User: The target is a putative lyase from Methanobrevibacter woesei.

Target sequence: METIIYSTLQFNIMNIRYTTIIVNDMEESVNFYKEVFGFEVEKELNMPDKQIKFLTGENGSGVELIKEEDTEIGLNAIAVSVDDVEKAIEEIKSKIPTVEVQIVDVPNGKLGFVSDPNGVTIAISQK

Starting minibinder: DKDTINVQINGEDVSPSYIYSILKEAKKKGVNVKLKLVEEDDEIEDDTKARIYDGTVYPFKNGKVTPKPYEKVKDIVELLKELQ

Predicted structure:
Amino acid sequence: METIIYSTLQFNIMNIRYTTIIVNDMEESVNFYKEVFGFEVEKELNMPDKQIKFLTGENGSGVELIKEEDTEIGLNAIAVSVDDVEKAIEEIKSKIPTVEVQIVDVPNGKLGFVSDPNGVTIAISQK
Amino acid sequence: DKDTINVQINGEDVSPSYIYSILKEAKKKGVNVKLKLVEEDDEIEDDTKARIYDGTVYPFKNGKVTPKPYEKVKDIVELLKELQ
């Protein structure tokens, strides 16, 4: 009576919002996603040491492209959204007690960061 | 038990990736930083040691603010380290 029902009622659903890719050439990369997949640039940030562009498709998912010197080209991070960031962090710590988690307060809750076993950053935000 | 430096950063001008790069550099340099994303018009909390906005760090030291522009994330962390 209890095992399956309580498991499904407590599930914290996670969606992948975007992946972060360190690129070699920003213009070339932007053109690829626009022409091949029909993504559009949604947001741009230009810091002195890095250039960031978010490209999304119609469903709001997409890629974050970063041009930054002396940084390994390729998959850098995965941004996920969850129903409850604090609960998701507690569940991660219960499964991997040695994990380091960094938390940042934001206007509508919290932003969490963990590393996967390959060094990929997982950014966890509120849906 | 550590001297945590409470820092506010304007969330409208940054991404999660940029925020994490600050946290990563701070950890690398042994600077204990707690970041809070704020909107531009949010109040500065009493225990805030610095605010980061528009390419500049605004350190709150001895009742004074001396704005310090930065070019790289490592520059931000070096400036924050001076507030310990």

Reply: All structures and binding changes here are computed predictions, unconfirmed by measurement.

User: Binder Y18 rests against target M47 and K50, and binder L35 against target V104. Does Y18L+L35F+I44V+Y70L reduce binding?

Reply: Yes, predicted binding falls sharply, and no reliable complex emerges. Losing the Y18 ring may matter, but the replacements cannot be separated.

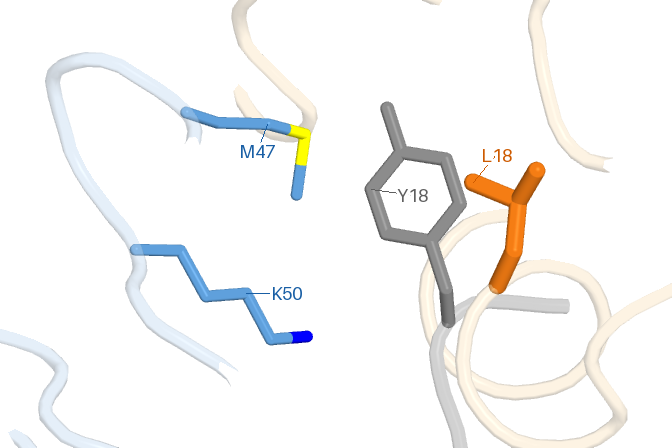
Y18L beside target M47 and K50, with the old side chain gray, the new one orange and target residues blue. Dashes in these pictures mark polar contacts in a single prediction; a bond that most other predictions lack is treated as absent in the text.

User: Binder S17, L23, K27 and L37 contact target E64, F113, E100 and V106, respectively. Might S17N+L23T+K27M+L37Y bind more poorly?

Reply: Yes, much poorer binding is expected. The binder's placement is uncertain, but methionine cannot keep K27's salt bridge, and threonine offers less hydrophobic surface than leucine.

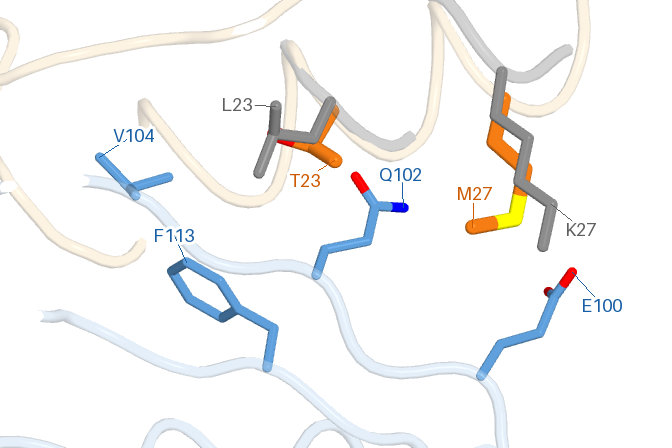
K27M and L23T laid onto the earlier pose, near target E100 and F113.

User: Binder S17 hydrogen-bonds to target E64, while the binder's K72 and V73 meet target D49. Would you expect V14R+S17V+K72R+V73G to help engagement?

Reply: No, it is predicted to hinder it. V17 trades the hydrogen bond for packing against target T20 and I66. Both D49 contacts vanish, and binder P16 and L23 lose some packing, probably outweighing that gain.

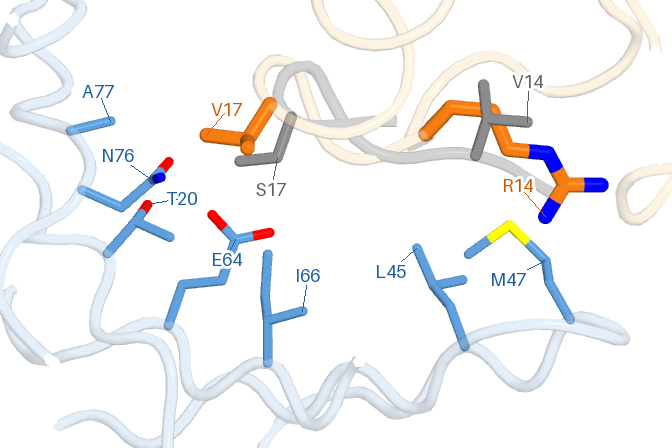
S17V and V14R with target T20, L45, E64 and I66.

User: Binder L37 pairs its backbone with target D105, and binder K72 touches target D49. Hypothetically, would L37F+Y70Q+E71D+K72E make binding worse or better?

Reply: Far worse, in the prediction. There is no dependable structure to explain it, though E72 might repel the acidic D49.

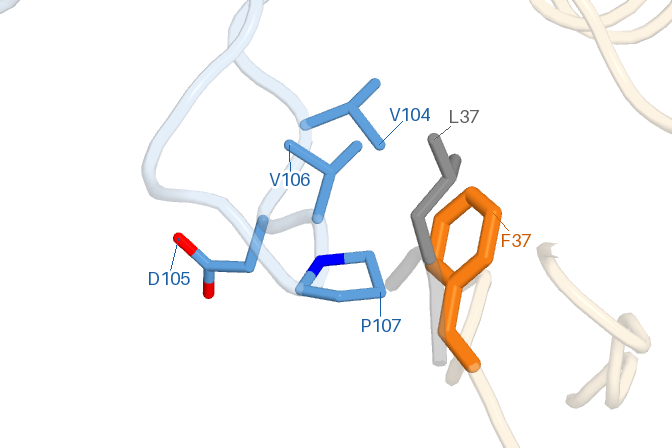
L37F alongside target V104 through P107.

User: I19 and L23, on the binder's first helix, both lean on target F113, and binder L37 lies against target V106. Does I19N+L23Q+L37F reduce binding?

Reply: Yes, computed binding drops steeply, with no clear docking arrangement. Polar amides plausibly suit this hydrophobic patch poorly, though L37F may contribute.

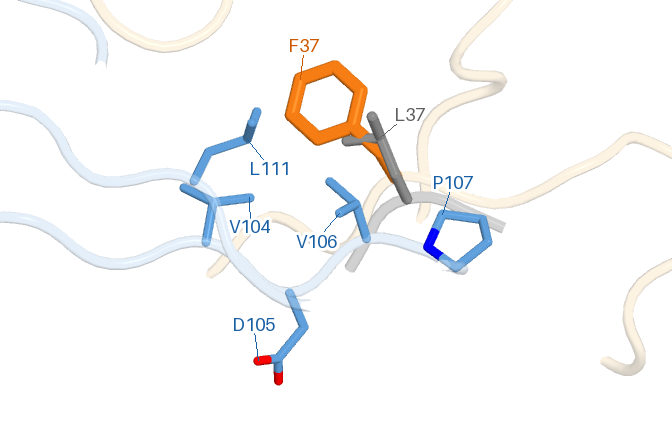
L37F near target D105, V106 and L111.

User: On the binder's second strand, K36 and L37 meet target D105, with L37 also touching V106. Might D13N+K36Y+L37E+E39Q bind more poorly?

Reply: Yes, poorer binding is expected. Those contacts survive and E37 also reaches target P107, so the contacts don't explain the decline.

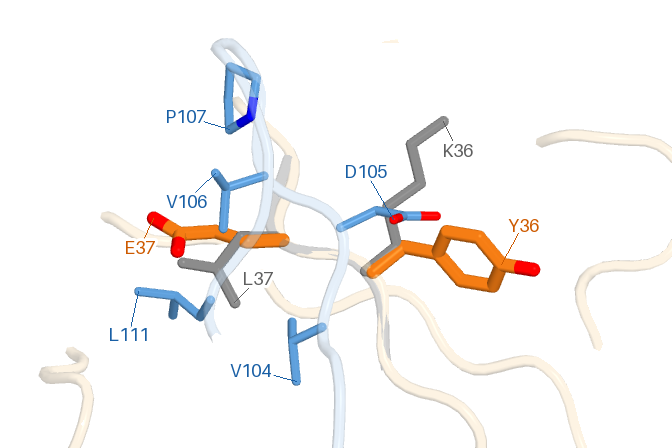
L37E and K36Y opposite target D105, V106 and P107.

User: Binder P16, in the first helix, sits against target L111 and F113. Binder L37 touches target V106, while K49 has no lasting contact. Would you expect P16E+L37V+K49E to help engagement?

Reply: Yes, it is predicted to help, and this becomes the running best. E16 gives up F113 but keeps L111 and forms a salt bridge with target R17. V37 retains the backbone pairing and adds target P107. The charge pair and valine's preference for strands could both contribute.

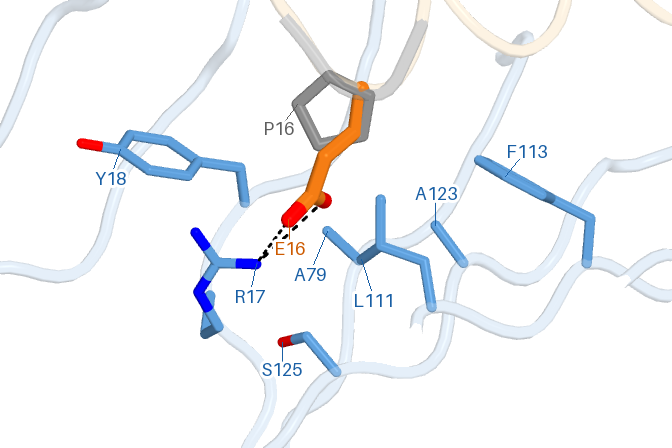
P16E among target R17, L111 and F113.

User: Binder E16 now pairs with target R17, V37 touches target V106 and P107, and E71 meets target P48. Hypothetically, would E16S+V37F+E39D+E71P make binding worse or better?

Reply: Much worse, as modelled. S16 touches target L111 and F113 but has no salt bridge, F37 loses P107, and P71 leaves P48. Gains such as binder D39 against P107 apparently cannot compensate.

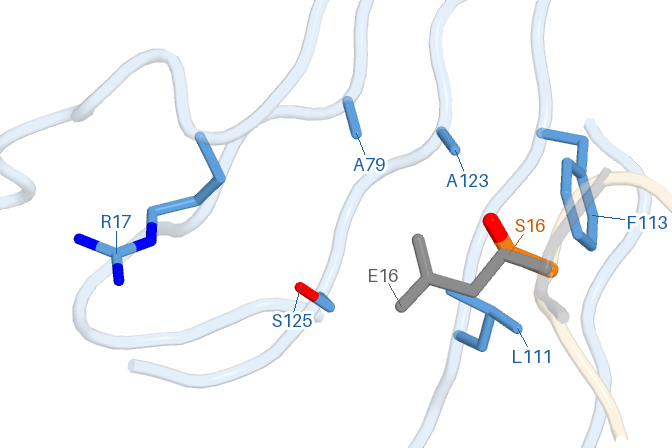
E16S with target R17, L111 and F113.

User: Binder E16 bridges to target R17, and binder Y18 covers target M47 and K50. Does E16D+Y18K+K36F+E71L reduce binding?

Reply: Yes, the predicted reduction is large, and the binding geometry is unresolved. Aspartate may be too short for the bridge, and K18 could repel K50.

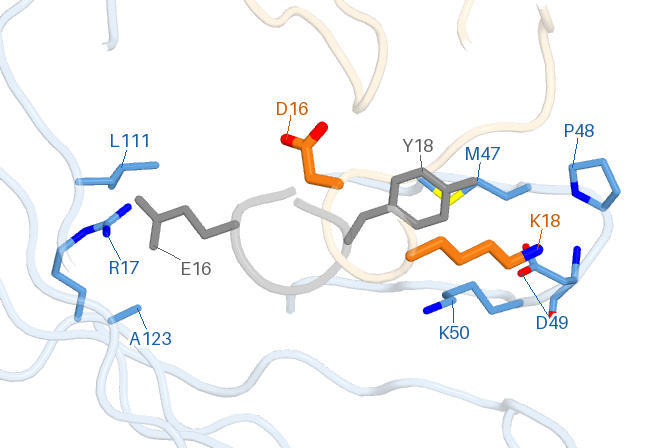
E16D and Y18K laid onto the earlier pose, near target R17, M47 and K50.

User: Binder S15 touches target F54 and E64, while Y18, L35 and V37 meet the target's M47, V104 and V106. Might S15W+Y18H+L35Y+V37E bind more poorly?

Reply: Yes, far poorer binding is expected. No trustworthy complex is available, so crowding by the larger aromatics is only a guess.

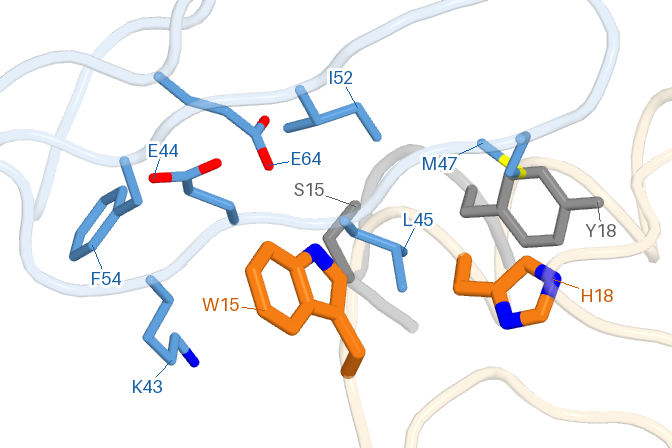
S15W and Y18H near target M47, F54 and E64.

User: Binder Y20 lies on target F113 and T121, L35 on target V104, and K72 on target D49. Would you expect V14A+Y20L+L35M+K72A to help engagement?

Reply: No, weaker engagement is predicted. L20 and M35 keep the same partners, but A72 no longer holds D49. That loss, or the smaller side chain at position 20, may be responsible.

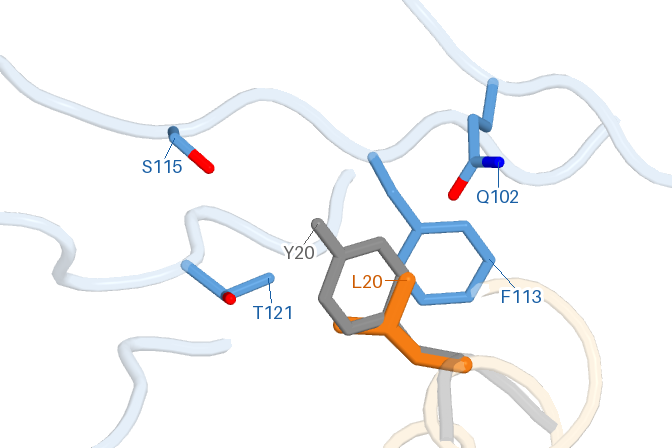
Y20L beside target F113 and T121.

User: Binder loop residue S15 touches target F54 and hydrogen-bonds to E64. Binder E71 meets target P48, while the binder's N10 and R51 lack stable contacts. Hypothetically, would N10Y+S15I+R51M+E71A make binding worse or better?

Reply: Better, by prediction, so all four join the running best. I15 gives up the hydrogen bond and nestles against target L45, I52 and F54, a hydrophobic patch that plausibly prefers isoleucine. Binder E39 also settles against target P107. Y10 and M51 make no steady contact, and A71 only grazes the target.

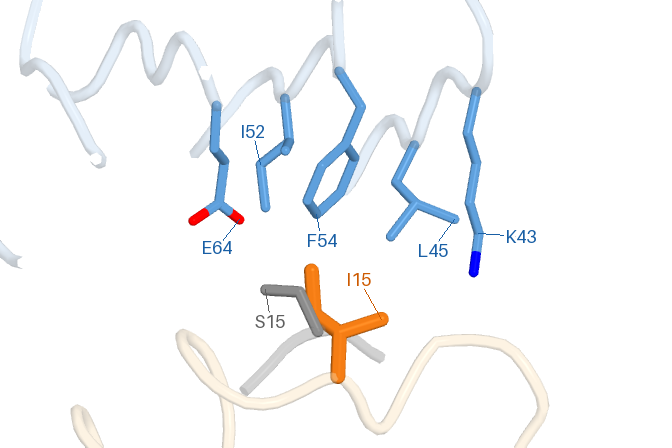
S15I with target L45, I52, F54 and E64.

User: Binder I15 covers that patch, E39 touches target P107, and A71 brushes target P48 and D49. Does I15S+E39D+A71E reduce binding?

Reply: Yes, it reduces predicted binding. S15 keeps only target F54, D39 still meets P107, and binder K72 loses D49. This partial reversal supports a role for isoleucine without isolating it.

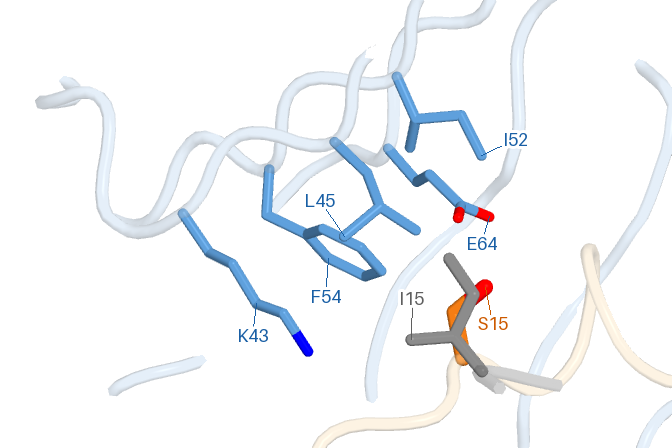
I15S beside target L45, I52 and F54.

User: Binder Y20 touches target F113 and now hydrogen-bonds to T121. Binder L35 only skims target V104, and K72 meets target D49. Might Y20L+L35T+K72D bind more poorly?

Reply: Yes, much poorer binding is expected. L20 keeps its packing but loses the hydrogen bond, and D72 puts a negative charge beside D49, probably causing repulsion. Binder I15 and I19 also slip off target F54 and F113, respectively.

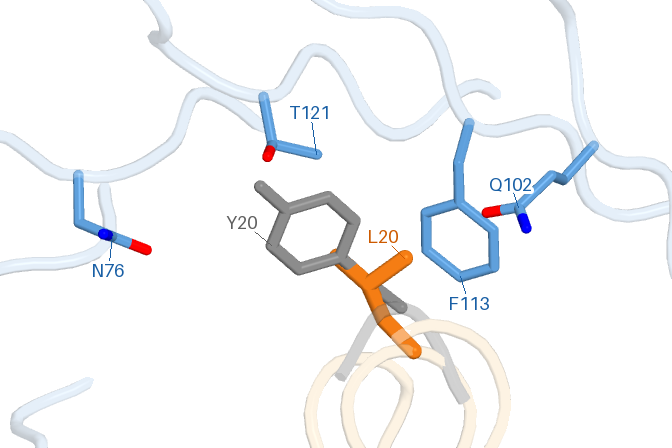
Y20L among target Q102, F113 and T121.

User: Binder L23 rests on target Q102 and F113, K36 on target D105, and E39 on target P107. Would you expect L23H+L35Q+K36V+E39R to help engagement?

Reply: No, it is predicted to hinder it severely, leaving no convincing bound structure. Making both leucines more polar could disrupt the interface or the binder's own fold.

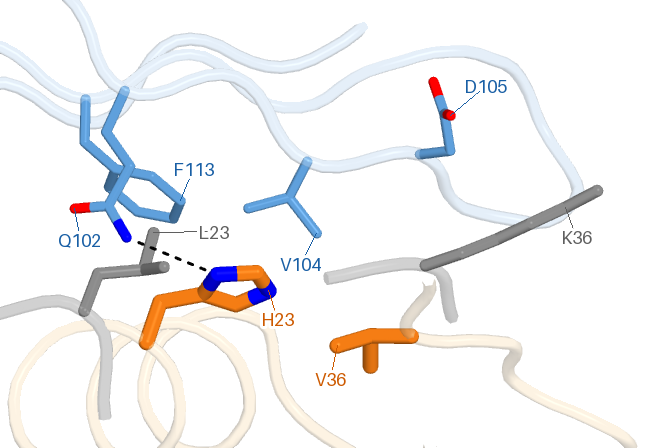
L23H and K36V near target Q102, D105 and F113.

User: Binder E16 bridges to target R17 and hydrogen-bonds to the target's Y18. The binder's own Y18 touches target M47, and its Y20 bonds to target T121. Hypothetically, would E16L+Y18V+Y20L make binding worse or better?

Reply: Far worse, as computed. L16 and L20 preserve packing, but the salt bridge and both hydrogen bonds disappear, and V18 leaves M47. Hydrophobic contact alone seems insufficient along this helix.

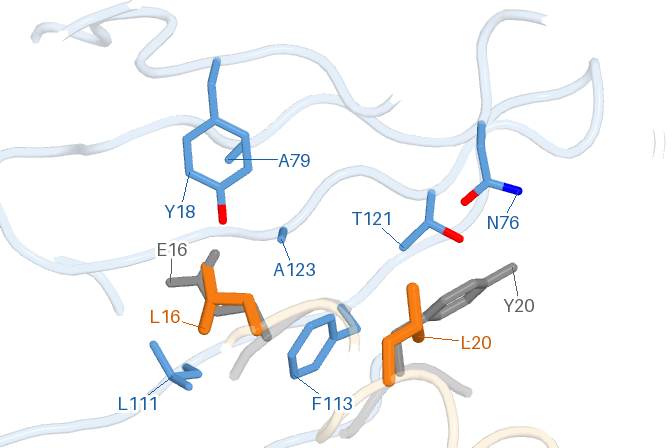
E16L and Y20L with target Y18, L111, F113 and T121.

User: Which design is best overall?

Reply: The one from trial 12, carrying N10Y+S15I+P16E+L37V+K49E+R51M+E71A. It is predicted to bind better than the start, with a confidently modelled interface.

Its sequence: DKDTINVQIYGEDVIESYIYSILKEAKKKGVNVKLKVVEEDDEIEDDTEAMIYDGTVYPFKNGKVTPKPYAKVKDIVELLKELQ

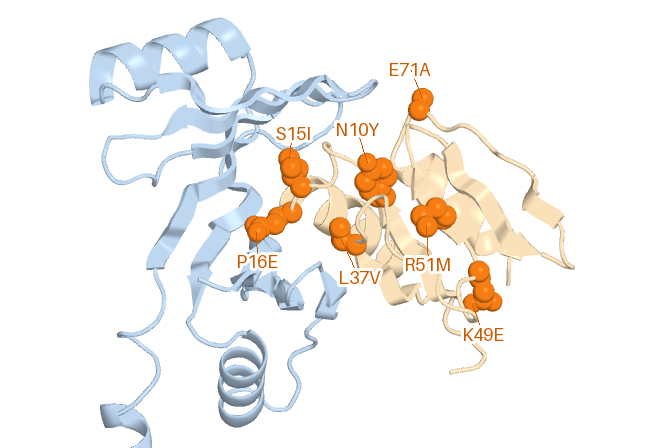
The whole final complex, with the target pale blue, the binder pale orange and side chains that differ from the start as orange spheres.

User: What does this target want from a binder?

Reply: Replacements always come in groups here, so individual preferences are inferred. The predictions favor hydrophobic side chains at binder I15, facing target L45, I52 and F54, and at binder I19 and L23, facing target F113. Around these, they favor glutamate at 16 for target R17, tyrosines at 18 and 20 for target M47 and T121, and serine at 17 for target E64. Lysines at 27 and 72 complement target E100 and D49, while a compact valine at 37 suits the strand pairing with target D105.

They disfavor variants with polar residues at 19 or 23, aromatics at 37, an acid at 72, or either of those tyrosines replaced.